Nanobody design against a DUF2442 domain-containing protein

The target is a DUF2442 domain-containing protein from Acidimicrobiales, with this sequence: MDASRPPQAVEVQARQPFKLWIRFDDGVSGIVDLAEWSTRGVFTAWSDVSFFRTAHVRPYGAIAWGQDDALELDPTSMYMDLTGKSFEDLHPKPWPDLVS

The starting nanobody, numbered sequentially along its chain, is: QVQLVESGGGSVQAGGSLRLSCAASGNTSTIKMLGWFRQAPGKEREGVAALLVAIGLSYYADSVKGRFTVSLDNAKNTVYLQMNSLKPEDTALYYCAALLSDDYDDVLDESEYDYWGQGTQVTVSA

This is the structural model for those sequences.
């Protein structure tokens, strides 16, 4: 049932300063440092520690902050970087193109 | 200098899926951000998604969250936009863009981006 689906984030922990620990449903985990982006645009919201600590996982594996999920980031490319897997490894075609 | 070429556009019915590709060439190691933008007829071009290349996290406009996914294949210097659950409102010319500067403010603001592709058309019928 779940063998052909891409791994999804299932746990996130906010860690000071400006770090996230993220675990995927296949057991892969990693830490990302967000400090470089924390002074820019919508990401300035992270400077509020109470807001940053609201980091949580959405049903489709995105990382969100705030009560209404006001800020949301998707870690799919982070997973590819951590594992070396390609897009095709995560989204294999079920069959070849039809012969016309 | 960076060149971007989009492909994968087409026509689909509402609820369908499309995958767009953007092949990057030139000084691609200098890219800090890769973005997808779109322009519907009679409207301003708007940001759809942006990938923070160094850390692999993607930001989405509210209108596409949960439906669109950006990913980067570094080996092929190609960024993808997987578009699912397409709506007629998603009909637009879609552009890939690259930002090379360390000094940016809004990842979905087109004025931040340095290099642009020519666009690929996506049409979603009701």
């Amino acid at each position: 049932m779940d063998a052909s689906r891409p791994p999804q984030a299932v746990e996130v922990q906010a860690r000071q300063p400006f770090k996230l620990w993220i675990r995927f449903d296949d057991g892969v985990s990693g830490i990302v440092d967000l400090a470089e982006w924390s002074t820019r645009g919508v990401f300035t919201a992270w400077s509020d520690v109470s807001f940053f600590r609201t980091a949580h996982v959405r049903p489709y594996g995105a990382i969100a902050w705030g009560q209404d999920d006001a800020l949301e980031l998707d870690p799919t490319s982070m997973y590819m970087d951590l594992t070396g897997k390609s897009f095709e490894d995560l989204h294999p075609k079920p069959w070849p193109d039809l012969v016309s | 200098q960076v060149q971007l070429v989009e492909s994968g556009g087409g026509s689909v019915q509402a609820g369908g899926s499309l995958r767009l590709s953007c092949a990057a060439s030139g000084n691609t190691s200098t890219i800090k951000m890769l973005g997808w933008f779109r322009q519907a007829p009679g409207k301003e071009r708007e940001g759809v998604a942006a990938l923070l290349v160094a850390i692999g996290l993607s930001y989405y406009a509210d209108s596409v969250k949960g439906r669109f996914t950006v990913s980067l294949d570094n080996a092929k210097n190609t960024v993808y936009l997987q578009m699912n659950s397409l709506k007629p409102e998603d009909t637009a010319l879609y552009y890939c863009a690259a930002l090379l500067s360390d000094d940016y403010d809004d990842v979905l603001d087109e004025s931040e981006y340095d290099y642009w592709g020519q666009g690929t058309q996506v049409t979603v019928s009701a």

All structures here are computed models of target and binder, and all binding outcomes are predictions rather than measurements.

Trial 1 changes the binder's Ser58 to Thr and Tyr104 to Lys. Ser58, in CDR2, forms a backbone hydrogen bond with target Asp74, while Tyr104, in CDR3, rests against target Trp37 and Arg40. The pair is predicted to be deleterious, and the model cannot place the variant reliably. Lysine may be a poor substitute for a ring beside a positively charged arginine.

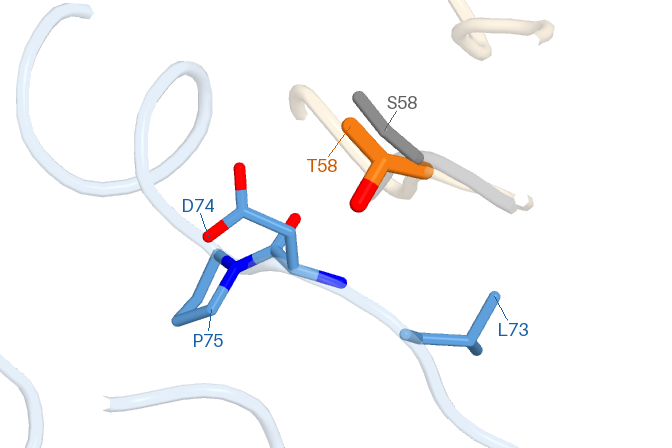
Ser58 to Thr, overlaid on the parent pose near Leu73, Asp74 and Pro75, with the old side chain gray, the new one orange and target residues blue. These views use one predicted model apiece and draw its polar contacts as dashes; the text counts only contacts that most of the models share.

Trial 2 makes two CDR2 mutations, Leu52 to Lys and Tyr59 to Arg. Leu52 contacts target Trp37 and Phe43, and Tyr59 lies against target Val42, Leu71 and Leu73. The predicted effect is strongly deleterious. No dependable binding mode emerges, probably because charges are costly to bury on this hydrophobic surface.

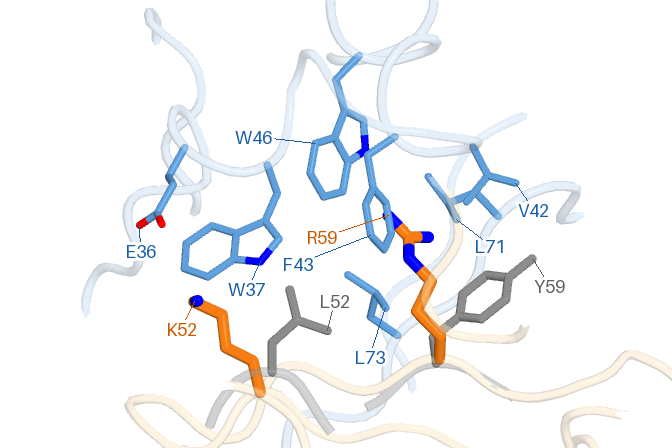
Leu52 to Lys and Tyr59 to Arg, overlaid on the parent pose near target Trp37, Phe43, Leu71 and Leu73.

Trial 3 combines Met33 to Gly with Ser58 to Thr. Met33, in CDR1, only grazes target Trp37, and Ser58 pairs with the target backbone at Asp74. This is predicted to be strongly deleterious, leaving the pose uncertain. Glycine may loosen the binder's fold, though threonine's branched side chain is also suspect, having appeared in trial 1.

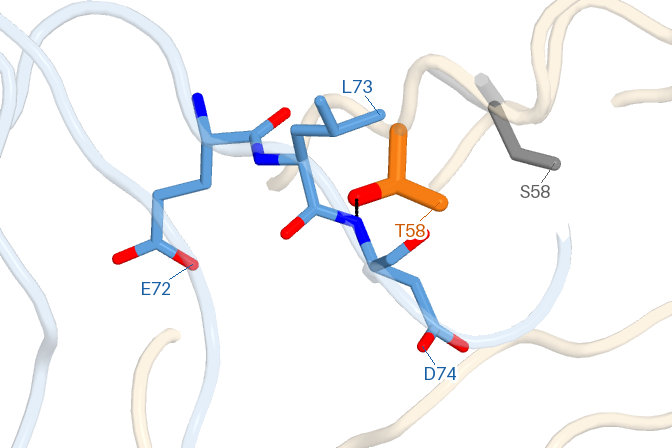
Ser58 to Thr beside target Glu72, Leu73 and Asp74.

Trial 4 changes Ser58 to Ala and Val107 to Ala. Ser58 has its backbone bond to target Asp74, and Val107, in CDR3, brushes target Phe43. The combination is predicted to be beneficial and becomes the parent sequence. Ala58 keeps the bond, Ala107 has no consistent target contact, and framework Thr69 now meets target Thr76. The serine hydroxyl appears dispensable, but the gain cannot be assigned to either mutation alone.

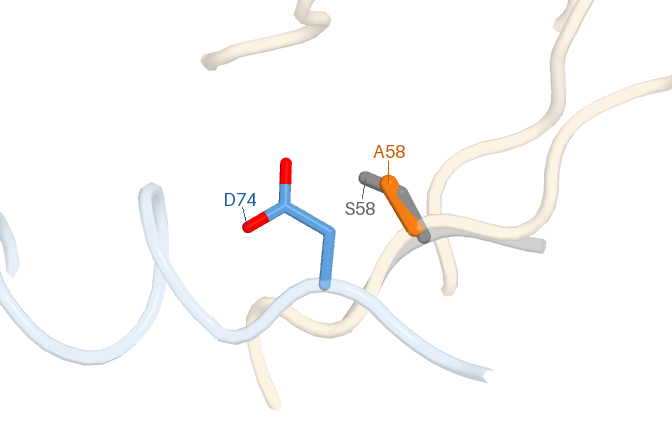
Ser58 to Ala beside target Asp74.

Trial 5 introduces Leu52 to Gln and Tyr59 to His. Leu52 sits against target Trp37 and Phe43, and Tyr59 against target Leu71 and Leu73. The change is predicted to be strongly deleterious, with no trustworthy pose. Together with trial 2, this suggests that the patch suits polar side chains poorly, charged or not.

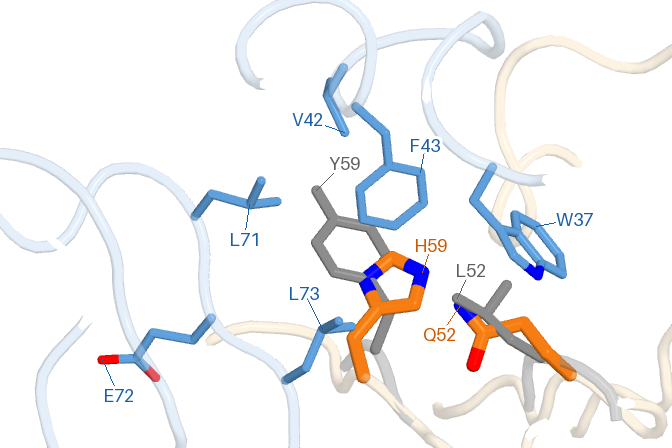
Leu52 to Gln and Tyr59 to His near target Trp37, Phe43, Leu71 and Leu73.

Trial 6 pairs Ala54 to Asp with Ala58 to Tyr, both in CDR2. Ala54 lightly contacts target Trp37, and Ala58 bonds to the backbone of target Asp74. A strongly deleterious effect is predicted, and the complex cannot be modeled with confidence. Either a charge beside the tryptophan or a bulky ring at the backbone pairing could be responsible.

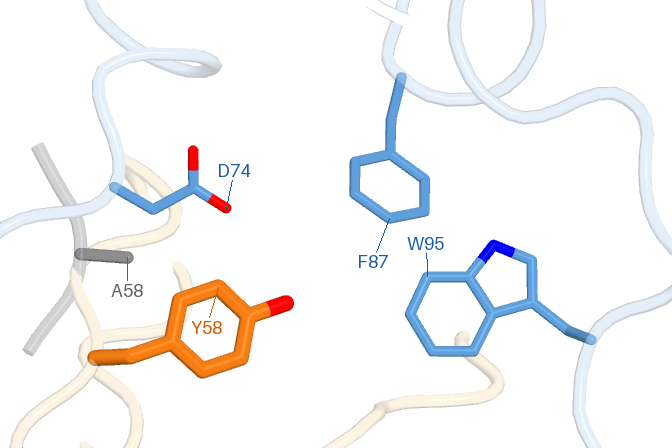
Ala58 to Tyr with target Asp74, Phe87 and Trp95.

Trial 7 changes Lys32 to Phe and Ala58 to Lys. Lys32, in CDR1, forms a salt bridge with target Glu36, while Ala58 holds the bond to target Asp74. The variant is predicted to be strongly deleterious and has no reliable placement. Phenylalanine cannot form that salt bridge, and lysine may be too long for position 58.

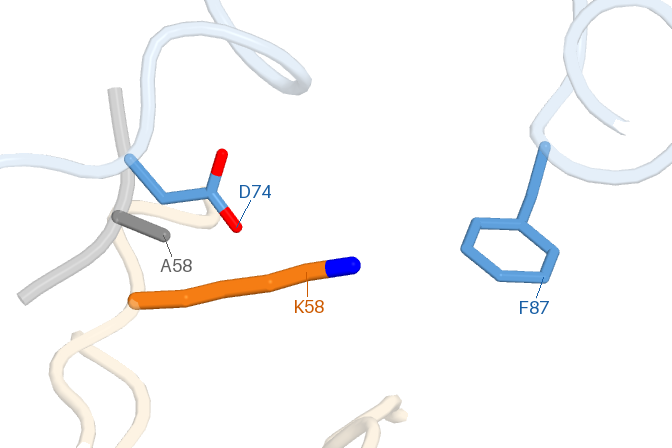
Ala58 to Lys with target Asp74 and Phe87.

Trial 8 alters two neighbors, Leu57 to Tyr and Ala58 to Leu. Leu57, in CDR2, nestles among target Leu73, Pro75 and Met78, next to the bond between Ala58 and target Asp74. The prediction is strongly deleterious, with the docking unresolved. Both replacements are larger and may hold the two backbones apart.

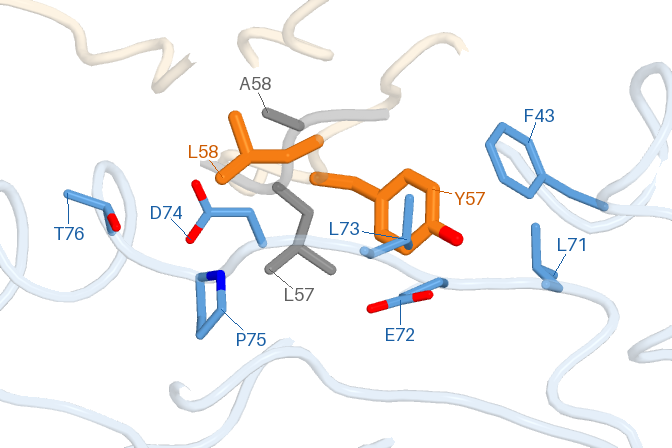
Leu57 to Tyr and Ala58 to Leu, overlaid on the parent pose near target Leu73, Asp74 and Pro75.

Trial 9 makes Leu57 to Pro and Tyr59 to Phe. Leu57 contacts target Leu73, Pro75 and Met78, and Tyr59 contacts target Leu71 and Leu73. Together they are predicted to be strongly deleterious, and no convincing pose results. Proline could distort a stretch that bonds to the target backbone on either side, although the lost tyrosine hydroxyl may also matter.

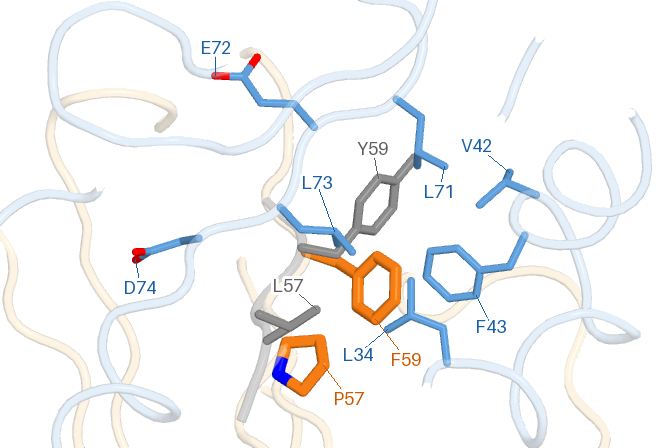
Leu57 to Pro and Tyr59 to Phe, overlaid on the parent pose near target Phe43, Leu71 and Leu73.

Trial 10 combines Ala58 to Ser with Tyr59 to Phe, at the residues that meet target Asp74 and target Leu71 and Leu73, respectively. These conservative mutations are predicted to be strongly deleterious, again without a reliable pose. Serine is accommodated in the starting design, so suspicion falls on phenylalanine, but the contacts do not explain why the hydroxyl would matter.

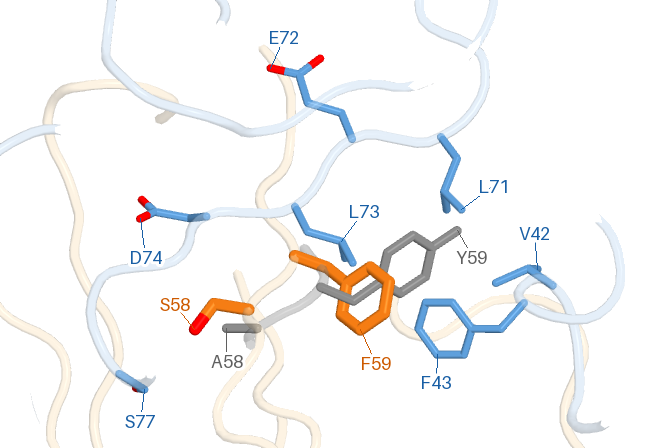
Ala58 to Ser and Tyr59 to Phe near target Leu71, Leu73 and Asp74.

Trial 11 changes Gly56 to Ser and Asp102 to Glu. Gly56, in CDR2, bonds to the backbone of target Met78. Asp102, in CDR3, makes a salt bridge and a backbone hydrogen bond with target Arg40, close to the like charge of target Glu36. The outcome is predicted to be strongly deleterious, and the binder's position becomes uncertain. The longer acid may fit poorly between those charges, but serine's share is unknown.

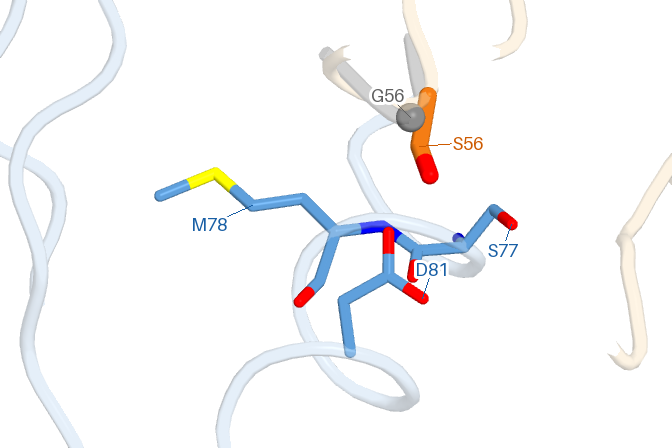
Gly56 to Ser, overlaid on the parent pose near target Ser77, Met78 and Asp81.

Trial 12 introduces Leu52 to Ile and Asp105 to Tyr. Leu52 lies against target Trp37 and Phe43, while Asp105, in CDR3, skims target Gly41 and Val42. The pair is predicted to be deleterious. Both new residues keep the same partners, so the contacts offer no clear explanation; isoleucine's branching may fit the aromatic rings less well.

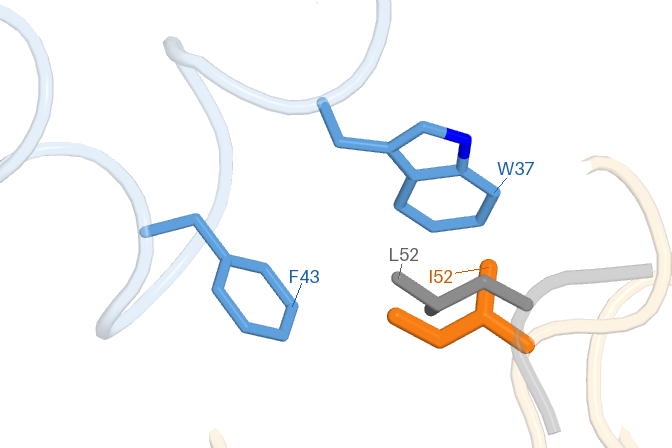
Leu52 to Ile against target Trp37 and Phe43.

Trial 13 makes Gly56 to Gln and Ala107 to Val. Gly56 contributes only its backbone bond to target Met78, and Ala107 has no regular partner. This variant is predicted to be beneficial and is carried forward as the parent sequence. Gln56 keeps the bond, lies along target Ser77, Met78 and Asp81, and hydrogen bonds to Ser77 and Asp81, while framework Asn74 loses its own bond to target Asp81. The restored Val107 only brushes target Phe43, so glutamine's long reach and amide are the likelier, though unproven, source of the gain.

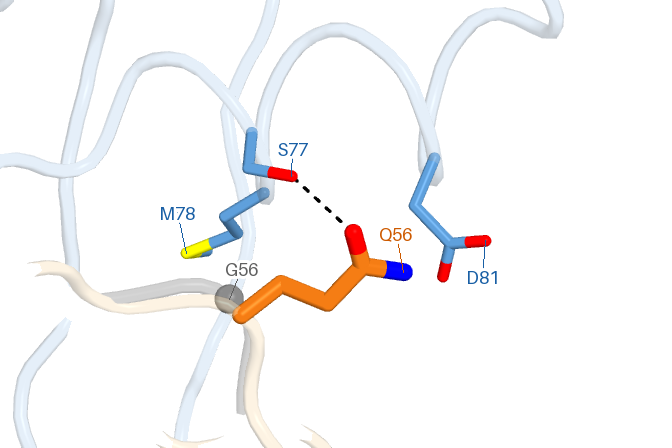
Gly56 to Gln with target Ser77, Met78 and Asp81.

Trial 14 changes Ala58 to Trp and Asp105 to Thr. Ala58 pairs with target Asp74, and Asp105 has marginal contact with target Gly41 and Val42. The mutations are predicted to be strongly deleterious, and the model settles on no credible complex. Crowding at position 58 is plausible, in line with the other large residues tried there.

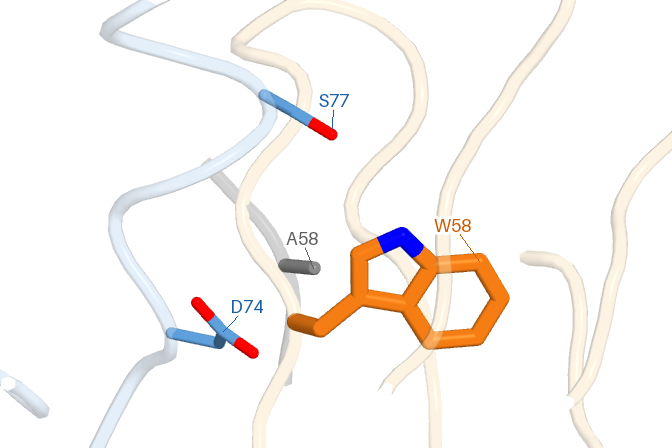
Ala58 to Trp with target Asp74 and Ser77.

Trial 15 pairs Leu52 to Met with Val107 to Thr. Leu52 now contacts target Trp37, Phe43 and Leu73, and Val107 grazes target Phe43. A deleterious effect is predicted. Met52 retains those partners and Thr107 sits more firmly against Phe43, but Gln56 loses its hydrogen bond to target Asp81 and framework Arg19 comes near target Lys93. The lost bond and the like charges may account for the decline.

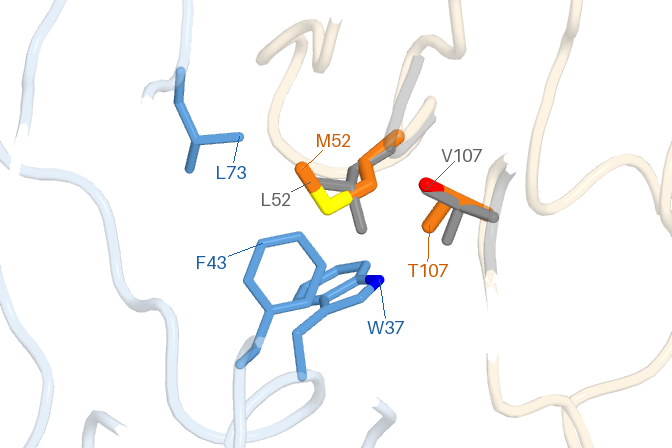
Leu52 to Met and Val107 to Thr with target Trp37, Phe43 and Leu73.

Trial 16 makes Ile55 to Tyr and Asp105 to Gly. Ile55, in CDR2, rests on target Val32 and Trp37, while Asp105 skims target Gly41 and Val42. The result is predicted to be strongly deleterious. Tyr55 nevertheless adds contacts with target Asp33 and Leu34 and hydrogen bonds to the backbone of target Glu36 and Trp37, and Gly105 grazes target Arg40 and Gly41. These contacts do not explain the drop, which might reflect strain around the ring or a looser CDR3.

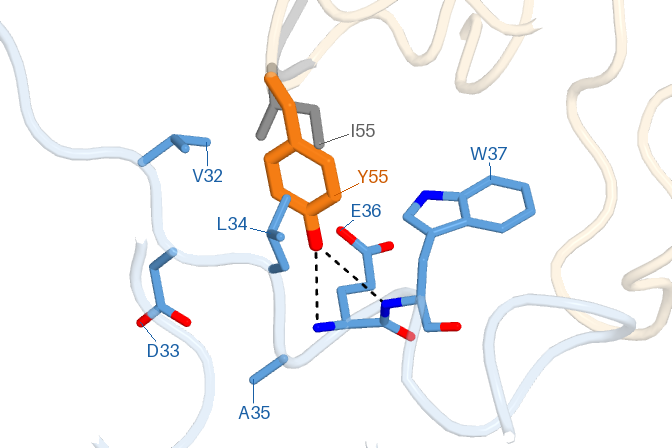
Ile55 to Tyr along target Val32 through Trp37.

Trial 17 changes Gln56 to Tyr and Tyr59 to Lys. Gln56 engages target Ser77, Met78 and Asp81, and Tyr59 covers target Leu71 and Leu73. This is predicted to be strongly deleterious, with no dependable pose. A rigid ring probably cannot reproduce glutamine's hydrogen bonds, and lysine brings charge to the hydrophobic patch.

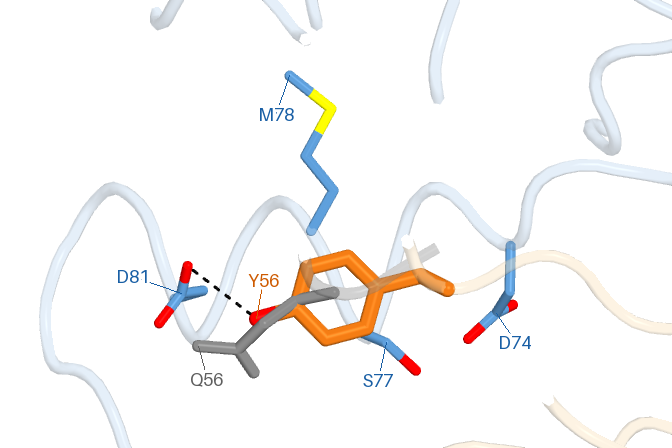
Gln56 to Tyr near target Ser77, Met78 and Asp81.

Trial 18 combines Gln56 to His with Ala58 to Lys. Gln56 bonds to target Ser77, Met78 and Asp81, and Ala58 to target Asp74. The prediction is strongly deleterious. The binder shifts, with His56 now pairing with the backbone of target Asp74 and Lys58 with that of target Glu72. Lys58 gains a salt bridge to Asp74, but binder Arg19, Ile55 and Leu57 lose target Glu88, Val32 and Pro75, respectively. The new contacts apparently cannot compensate for the slipped backbone pairing.

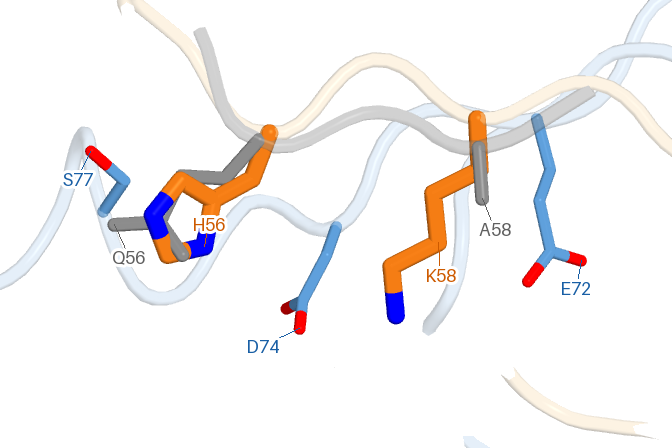
Gln56 to His and Ala58 to Lys near target Glu72, Asp74 and Ser77, with the old binder overlaid on the new pose.

The best design is the one from trial 13, which differs from the start by Gly56 to Gln and Ser58 to Ala. It is predicted to bind far better than the starting nanobody, with moderate confidence in the modeled interface. Its sequence is: QVQLVESGGGSVQAGGSLRLSCAASGNTSTIKMLGWFRQAPGKEREGVAALLVAIQLAYYADSVKGRFTVSLDNAKNTVYLQMNSLKPEDTALYYCAALLSDDYDDVLDESEYDYWGQGTQVTVSA

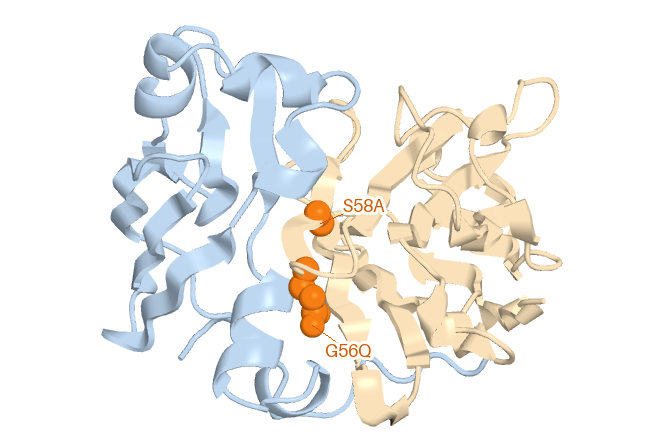
The final complex, with the target pale blue, the binder pale orange and the side chains that differ from the start as orange spheres.

The predictions favor a binder whose CDR2 pairs with the target backbone at Asp74 and Met78. They favor a small residue, preferably alanine, at binder position 58, and glutamine at 56 to reach target Ser77 and Asp81. Binder Leu52, Ile55, Leu57 and Tyr59 cover the hydrophobic surface formed by target Val32, Trp37, Phe43, Leu71, Leu73, Pro75 and Met78. In CDR3, the acids Asp102 and Asp103 and the ring of Tyr104 engage target Arg40. The framework contributes as well, with Tyr60 and Lys65 meeting target Asp74 and Glu72, and Arg19, Tyr80 and Gln82 gathering around target Phe87.

The predictions disfavor charged or polar replacements at binder positions 52 and 59, anything larger than serine at 58, and rings at 56 or 57. Even conservative swaps at 52 and 59 appear only in poorer variants. Because every trial changes two residues, these preferences are inferred from patterns rather than established one position at a time.